Q: How does the starting nanobody sit on its target, a putative bacterial endonuclease?

Target: MPSSEWFLYLIRCSGGQLYTGITTDVERRFSEHKSGKGAKFLRGKGPLELVFQQQVGDRSAASRTEVRVKKMSKSDKEKMIISGTIKPAQT

Starting nanobody: EVQLVESGGGLVQPGGSLRLSCAASGFTEDSNHMSWVRQAPGKGLEWVATINLETGSPDYVDSVKGRFTISRDNAKKSLYLQMNSLRAEDTAVYYCAKYNYTKSAGGYRGQGTLVTVSS

Predicted complex (target, then binder):
């Protein structure tokens, strides 16, 4: 069965908070967040900035990656944004 | 054509102060945040501070709160980091960074300015 291509993305709020999500279409989902039709956490925290996106595989891979990234500290997420890549899983 | 140029690094004794500057040019996007990051010898990058360029609202890693102040001057397109009460652990190359992310990985970072805190 073919899998959709999934992306992990980060959005920075105007106050500096980072939101982690996964989607098959980053542009569409970001537009939904900007218009107030996305996550409740993001409402009223604009202007929003898309600050990271990376293709991460199928839905299962994306879900595992989302869990790992959500557990990261603010500092580690900022480092991920700077480097432009998700820190690989431990060896 | 995007350019970020850090300056103001140098050698300073523990307890001393330095003020870093970052000149930003060539940006055409609406990104509203800039950051300072650093890399100590033999270590990975560490996020230090971020500022919202429109509101001036800052955020800091815990280890520098109360000692460092991030600020900006939008007319000069400049970012600053005032570093007080410096410790040996603050020794690093300091970079300013700005992220604009439509389809590209990463963002923009200068070549850095070295800060050495040593007796």

A: All structures and outcomes here are computed predictions, not measurements. Numbering runs sequentially along each chain, without an antibody scheme.

In the binder's CDR1, Ser31, Asn32 and His33 hydrogen-bond to target Glu49. In CDR2, Asn52 bonds to the backbone of target Ser14, and Asp59 forms a salt bridge with target Lys74. Framework residues Val37, Leu45 and Trp47 rest against a target helix, as does Tyr99 of CDR3, while binder Tyr101 lies along a target strand.

Q: Would you expect the first swap, D59N, to destabilise the complex?

A: Yes, it is predicted to be less stable. Asparagine resembles binder Asp59 in size but has no charge, so the salt bridge to target Lys74 goes. The binder shifts, also losing contacts with target Ser14 and Phe52. The starting design remains the reference, meaning the best so far.

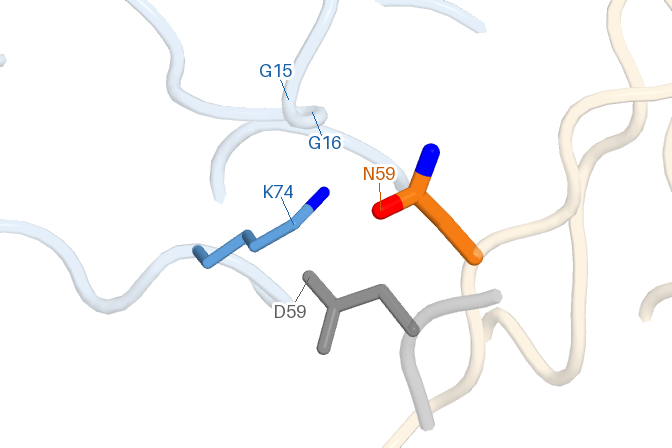
D59N beside target Gly15, Gly16 and Lys74, with the old side chain gray, the new one orange and target residues blue. Throughout, dashed lines are the polar contacts of just the one model drawn; the discussion ignores those that don't recur across predictions.

Q: Tighter or looser binding after T50P with Y99A?

A: Far looser, by prediction. Binder Thr50 grazes target Arg12 and Glu78, and binder Tyr99 rests on target Ile81 and Ile82, but the variant cannot be placed reliably. Proline may distort the backbone and alanine removes bulk; this trial cannot separate their effects.

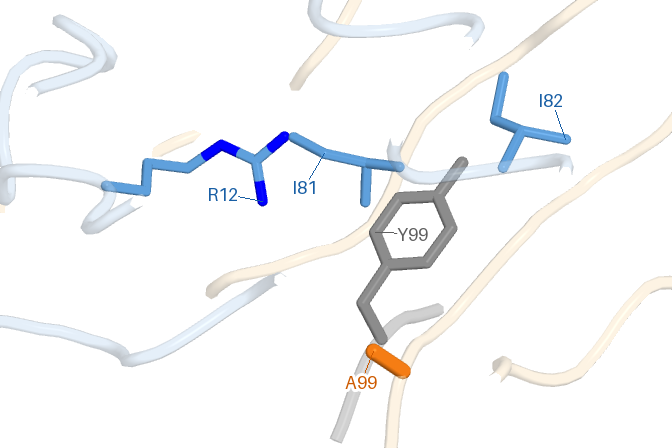
Y99A, with the variant overlaid on the earlier pose, near target Arg12, Ile81 and Ile82.

Q: Tell me whether T102G affects binding.

A: It doesn't appear to in the predictions, so the reference stays. Threonine and glycine both only brush target Gln53 from CDR3. Binder Tyr101 loses its packing on target Val51 and Phe52, at no evident cost.

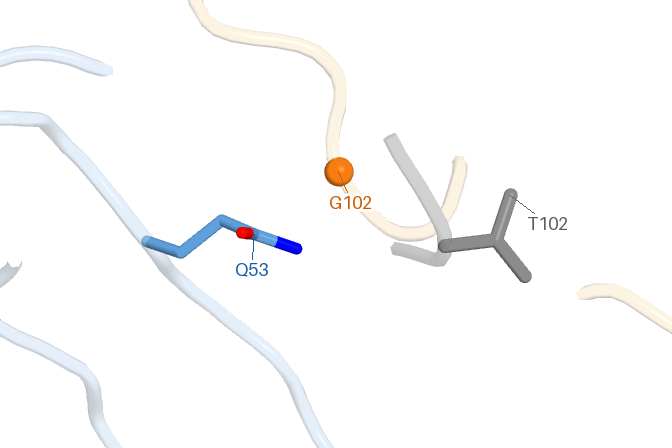
T102G beside target Gln53.

Q: What verdict would you give Y101A?

A: Favourable; predicted binding goes up, and this becomes the reference. Binder Ala101 keeps tyrosine's contacts with target Leu50, Val51 and Phe52, and its backbone now hydrogen-bonds to target Gln53 and the Leu50 backbone. The smaller side chain probably lets CDR3 lie closer to the strand.

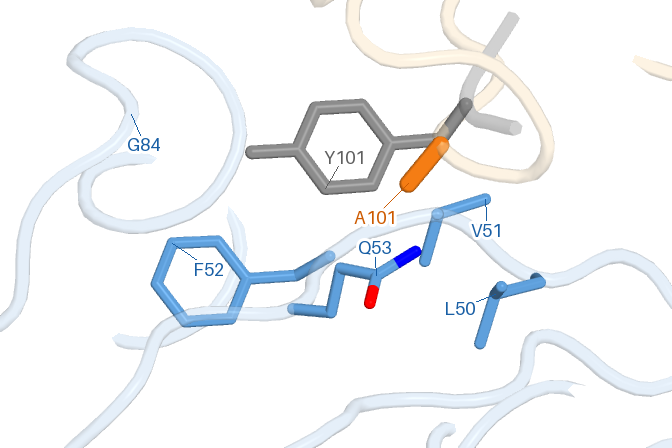
Y101A with target Leu50, Val51, Phe52, Gln53 and Gly84.

Q: Predict the outcome of D59N on this new reference.

A: Complex formation is predicted to be disfavoured. Binder Asn59 touches target Lys74 and bonds to the backbone of target Gly15, which apparently does not repay the lost salt bridge here. Binder Ala101 also slips off target Val51 and Phe52.

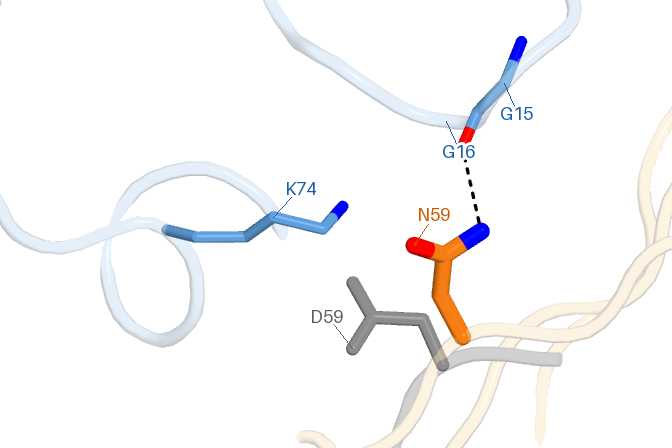
D59N near target Gly15, Gly16 and Lys74.

Q: Can I order A101P without worrying about losing binding?

A: No, binding is expected to drop. Binder Pro101 only skims target Leu50 and Gln53, without alanine's backbone hydrogen bonds. Proline has no amide hydrogen and restricts the backbone, which plausibly makes it a poor partner for a strand.

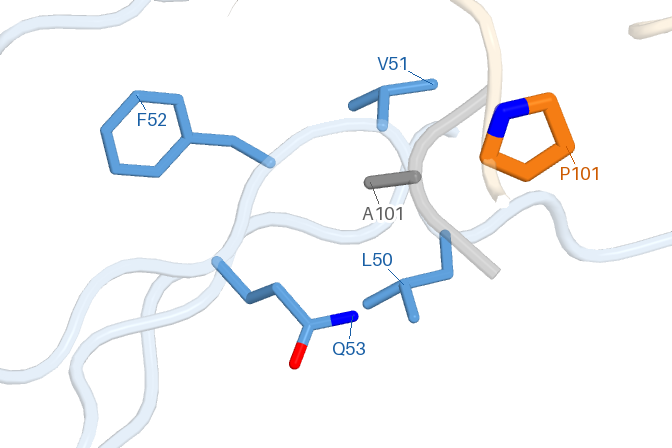
A101P against target Leu50, Val51, Phe52 and Gln53.

Q: Would you expect N32Y with T50Y to destabilise the complex?

A: Yes, the predicted loss is large. Binder residue 32 trades its backbone bond to target Glu49 for packing on target Pro47. Binder Tyr50 presses on target Arg12 and Gly16, where threonine made little contact, and binder His33 loses its hold on target Ser14. Added bulk may displace His33, but neither swap is isolated.

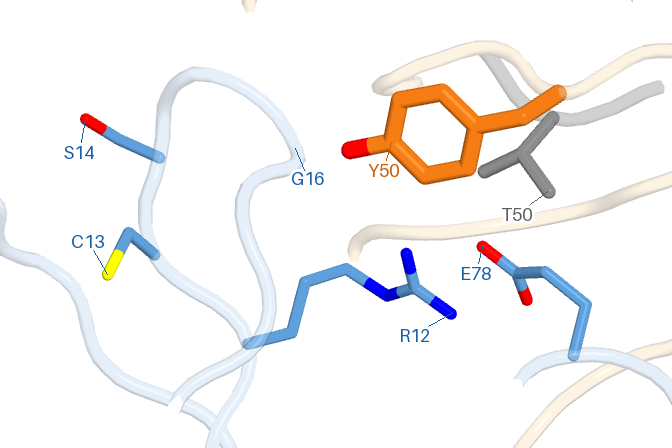
T50Y among target Arg12, Cys13, Ser14, Gly16 and Glu78.

Q: Tighter or looser after H33W?

A: Neither, really, as modelled, so the reference keeps histidine. Binder His33 hydrogen-bonds to target Ser14 and Glu49. Tryptophan gives up those bonds and spreads over target Arg12, Ser14, Gly15 and Gly16, so broader packing may offset the lost polar contacts.

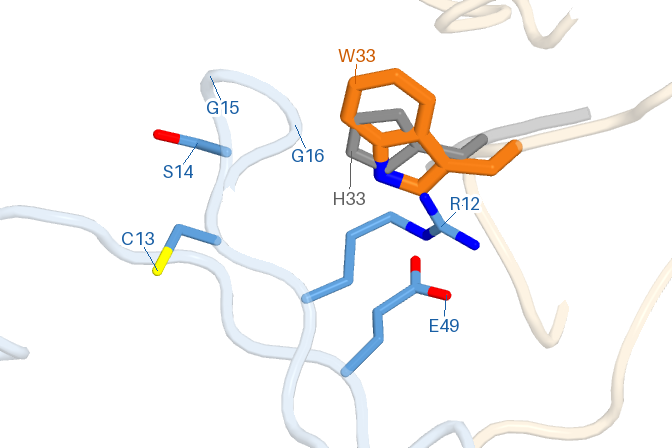
H33W with target Arg12 through Gly16 and Glu49.

Q: Tell me whether Y99A alone affects binding.

A: It seems to: predicted binding improves, and the reference now carries Ala99 and Ala101. Binder residue 99 leaves target Ile81 and Ile82 for Val51. Binder Ala97 now meets target Ile82, and binder Lys103 reaches target Phe7 and Gln53. Removing the ring seems to let CDR3 settle differently, outweighing contacts lost by binder His33 and Val37.

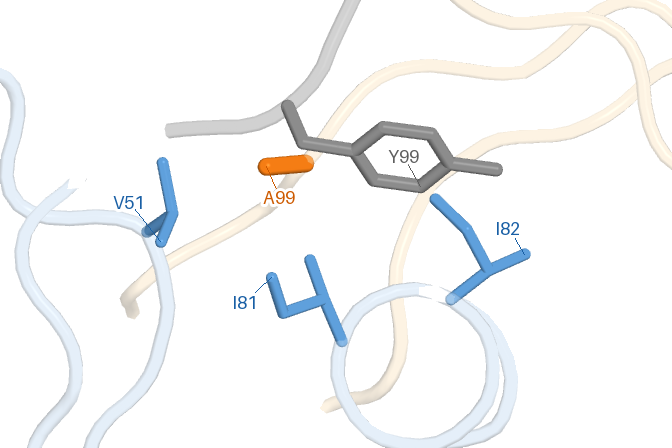
Y99A near target Val51, Ile81 and Ile82.

Q: What is your verdict on G107W?

A: Strongly unfavourable; predicted binding falls sharply. Binder Gly107 bonds backbone to backbone with target Ile81 and Ile82, at the helix's end. Tryptophan keeps a bond to Ile81 but only packs against Ile82, and contacts with target Lys74 and Phe7 are lost elsewhere. This close approach probably leaves little room for a side chain.

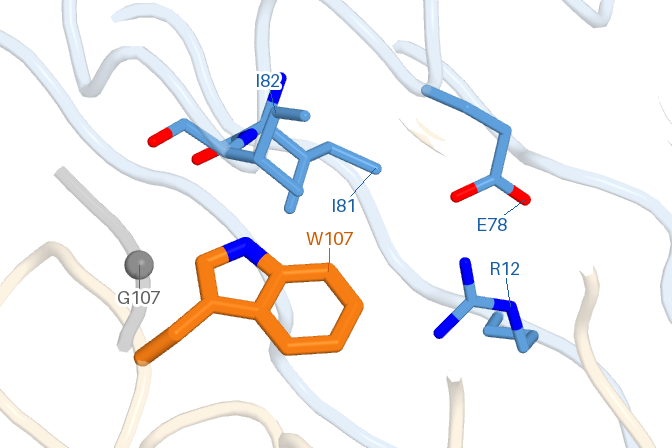
G107W with target Arg12, Glu78, Ile81 and Ile82.

Q: Predict how A101Y affects complex formation.

A: It is predicted to be strongly disfavoured. The restored tyrosine still touches target Leu50 and Val51 but loses the backbone bond to Gln53. Binder Lys103 leaves target Phe7 and Gln53, and binder Gly107 loses its bond to target Ile81. The benefit of Ala99 may therefore depend on a small residue at 101.

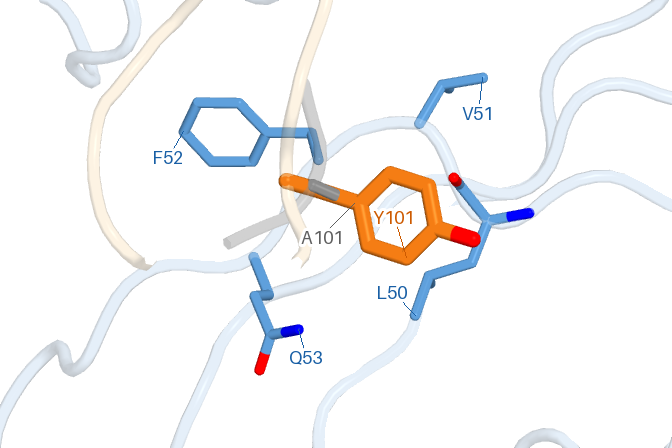
A101Y along target Leu50, Val51, Phe52 and Gln53.

Q: Can I order A101S with S104T and expect to keep binding?

A: No, predicted binding drops. Binder Ser101 retains alanine's contacts with target Leu50 and Gln53 but loses Val51. Binder residue 104, previously without a steady partner, just brushes target Gln53 and Gln54. A hydroxyl may suit the nonpolar valine less well, though either swap could be responsible.

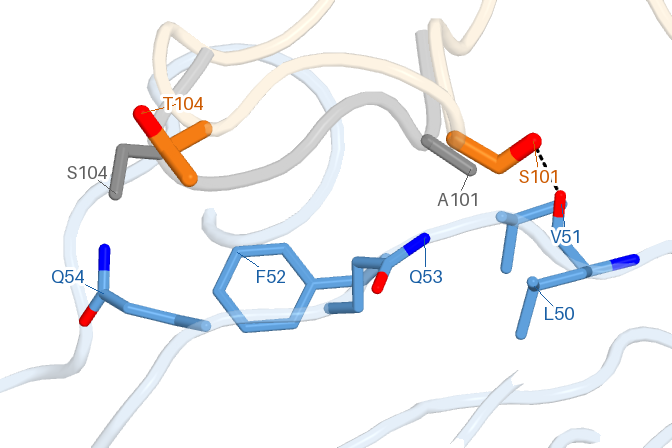
A101S and S104T beside target Leu50 through Gln54.

Q: Would N32D with T102L destabilise the complex?

A: Yes, that is the prediction. Binder Asp32 puts a negative charge beside target Glu49, and the hydrogen bonds from binder residues 31 and 32 to that glutamate disappear. Binder Leu102 loses threonine's faint contact with target Gln53. Charge repulsion is a plausible cause, but the leucine may contribute.

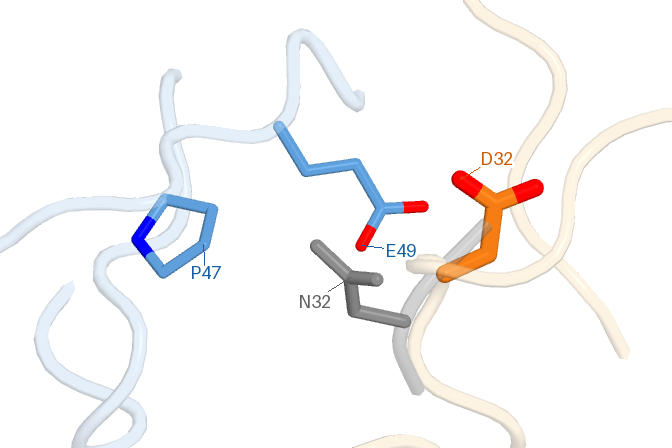
N32D near target Pro47 and Glu49.

Q: Tighter or looser with H33E and A99F together?

A: Much looser, as computed, with no dependable pose to inspect. In the reference, binder His33 bonds to target Glu49 and binder Ala99 touches target Val51. Glutamate could repel Glu49, and phenylalanine could crowd CDR3; both are inferences.

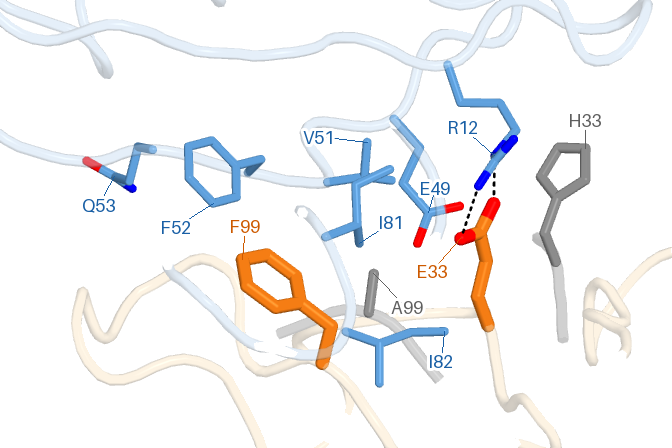
H33E and A99F with target Arg12, Glu49, Val51, Phe52, Gln53, Ile81 and Ile82.

Q: Tell me whether A101M changes binding.

A: It seems to: modelled binding weakens. Binder Met101 lies against target Glu49, giving up alanine's contacts with target Leu50, Val51 and Gln53. Being nonpolar is apparently not enough here, and methionine is probably too long.

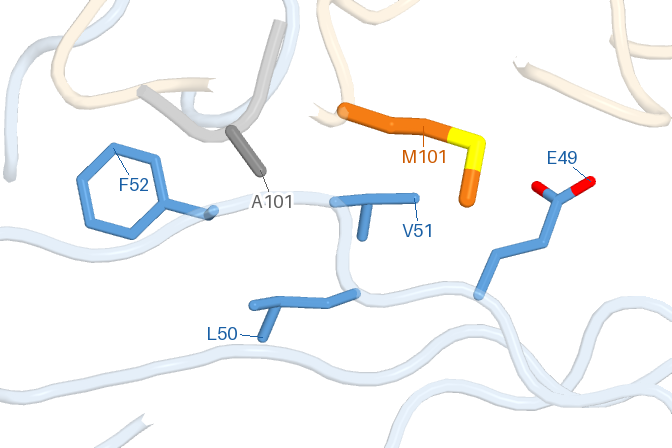
A101M beside target Glu49, Leu50, Val51 and Phe52.

Q: What verdict does S104P get?

A: Unfavourable; predicted binding goes down. Binder Ser104 has no lasting target contact, and proline hardly reaches target Gly84. Yet binder Ala101 loses its bond to target Gln53, and binder Lys103 comes off target Phe7 and Gln53. Proline may act indirectly by reshaping the loop.

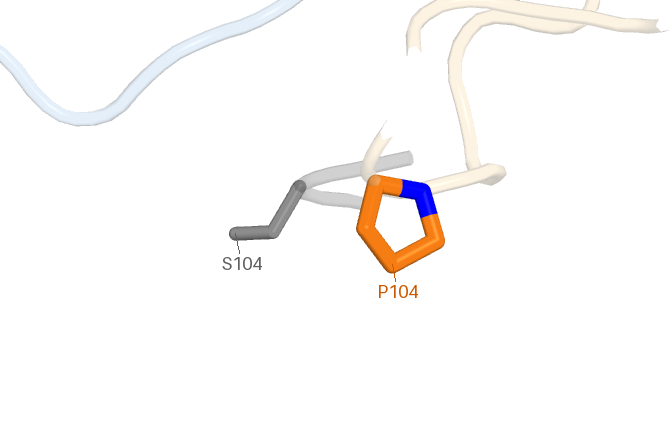
S104P, with the old binder overlaid on the new pose and no target residue close enough to draw.

Q: Predict the outcome of N32Y with D59N.

A: Complex formation is predicted to be favoured, and both swaps join the reference. Binder Tyr32 packs against target Pro47 and Glu49 in place of a backbone bond. Binder Asn59 exchanges the salt bridge for packing on target Lys74 and a bond to the target's Gly15 backbone. Binder His33 regains its bond to target Ser14, while binder Ser31 loses its own to Glu49.

D59N alone fares worse on earlier references, and N32Y is never tried alone, so the gain could come from either swap, their pairing or the Ala99 background.

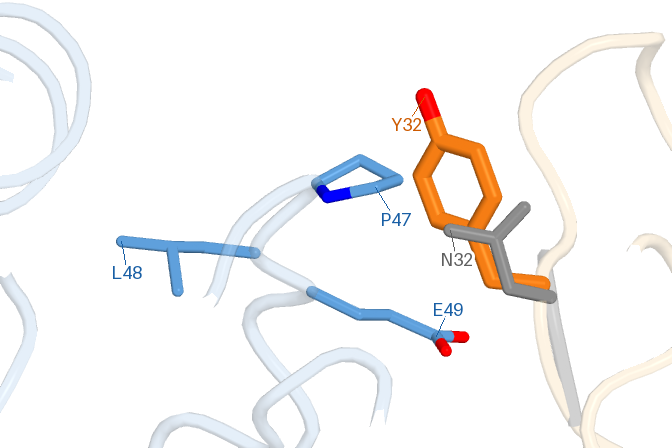
N32Y beside target Pro47, Leu48 and Glu49.

Q: Can I order H33D without risking binding?

A: No, binding is expected to drop steeply. Binder His33 rests on target Arg12 and Ser14 and bonds to Ser14 and Glu49, whereas the aspartate variant has no reliable placement. Since tryptophan is tolerated, the likely problems are losing the ring and placing an acid near Glu49.

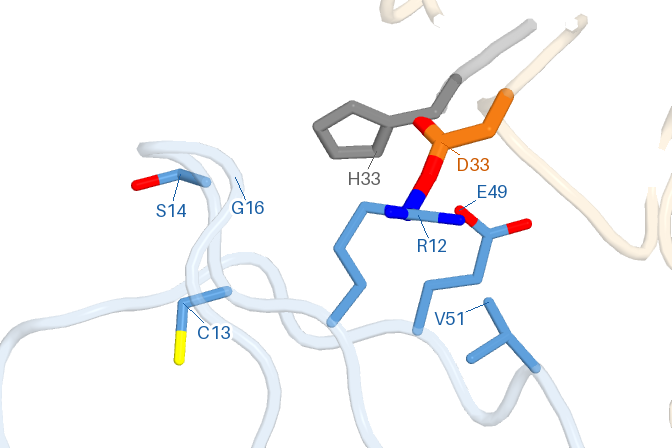
H33D among target Arg12, Cys13, Ser14, Gly16, Glu49 and Val51.

Q: Which design is best overall?

A: The one carrying N32Y, D59N, Y99A and Y101A. It is predicted to bind far better than the start, with a confidently modelled interface.

Its sequence: EVQLVESGGGLVQPGGSLRLSCAASGFTEDSYHMSWVRQAPGKGLEWVATINLETGSPNYVDSVKGRFTISRDNAKKSLYLQMNSLRAEDTAVYYCAKANATKSAGGYRGQGTLVTVSS

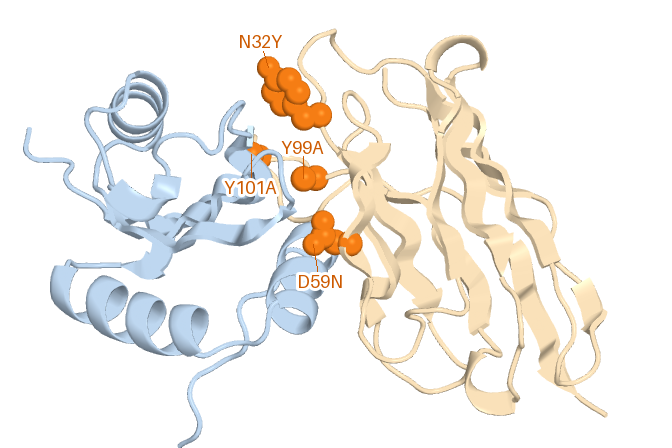
The whole final complex, with the target pale blue, the binder pale orange and side chains that differ from the start as orange spheres.

Q: What does this target want from a binder?

A: Along the target strand from Leu50 to Gln53, the predictions favour small side chains and a close backbone: alanine at binder positions 99 and 101, with Lys103 reaching target Phe7 and Gln53. At the target helix they favour glycine at binder position 107. Binder Leu45, Trp47 and Ala97 also pack on that helix, though no trial varies them.

Around target Arg12, Ser14 and Glu49, they favour a ring at binder position 33, histidine or tryptophan. Binder Tyr32 and Asn59 are supported only as a pair. Binder Asn52 bonds to target Ser14, and binder Lys98 forms a salt bridge with Glu49, both untested by swaps.

The predictions argue against acidic residues near target Glu49, bulk at binder positions 99, 101 and 107, and proline at 101 or 104. They also favour keeping binder Thr50, with less certainty, because its replacements only appear alongside other swaps.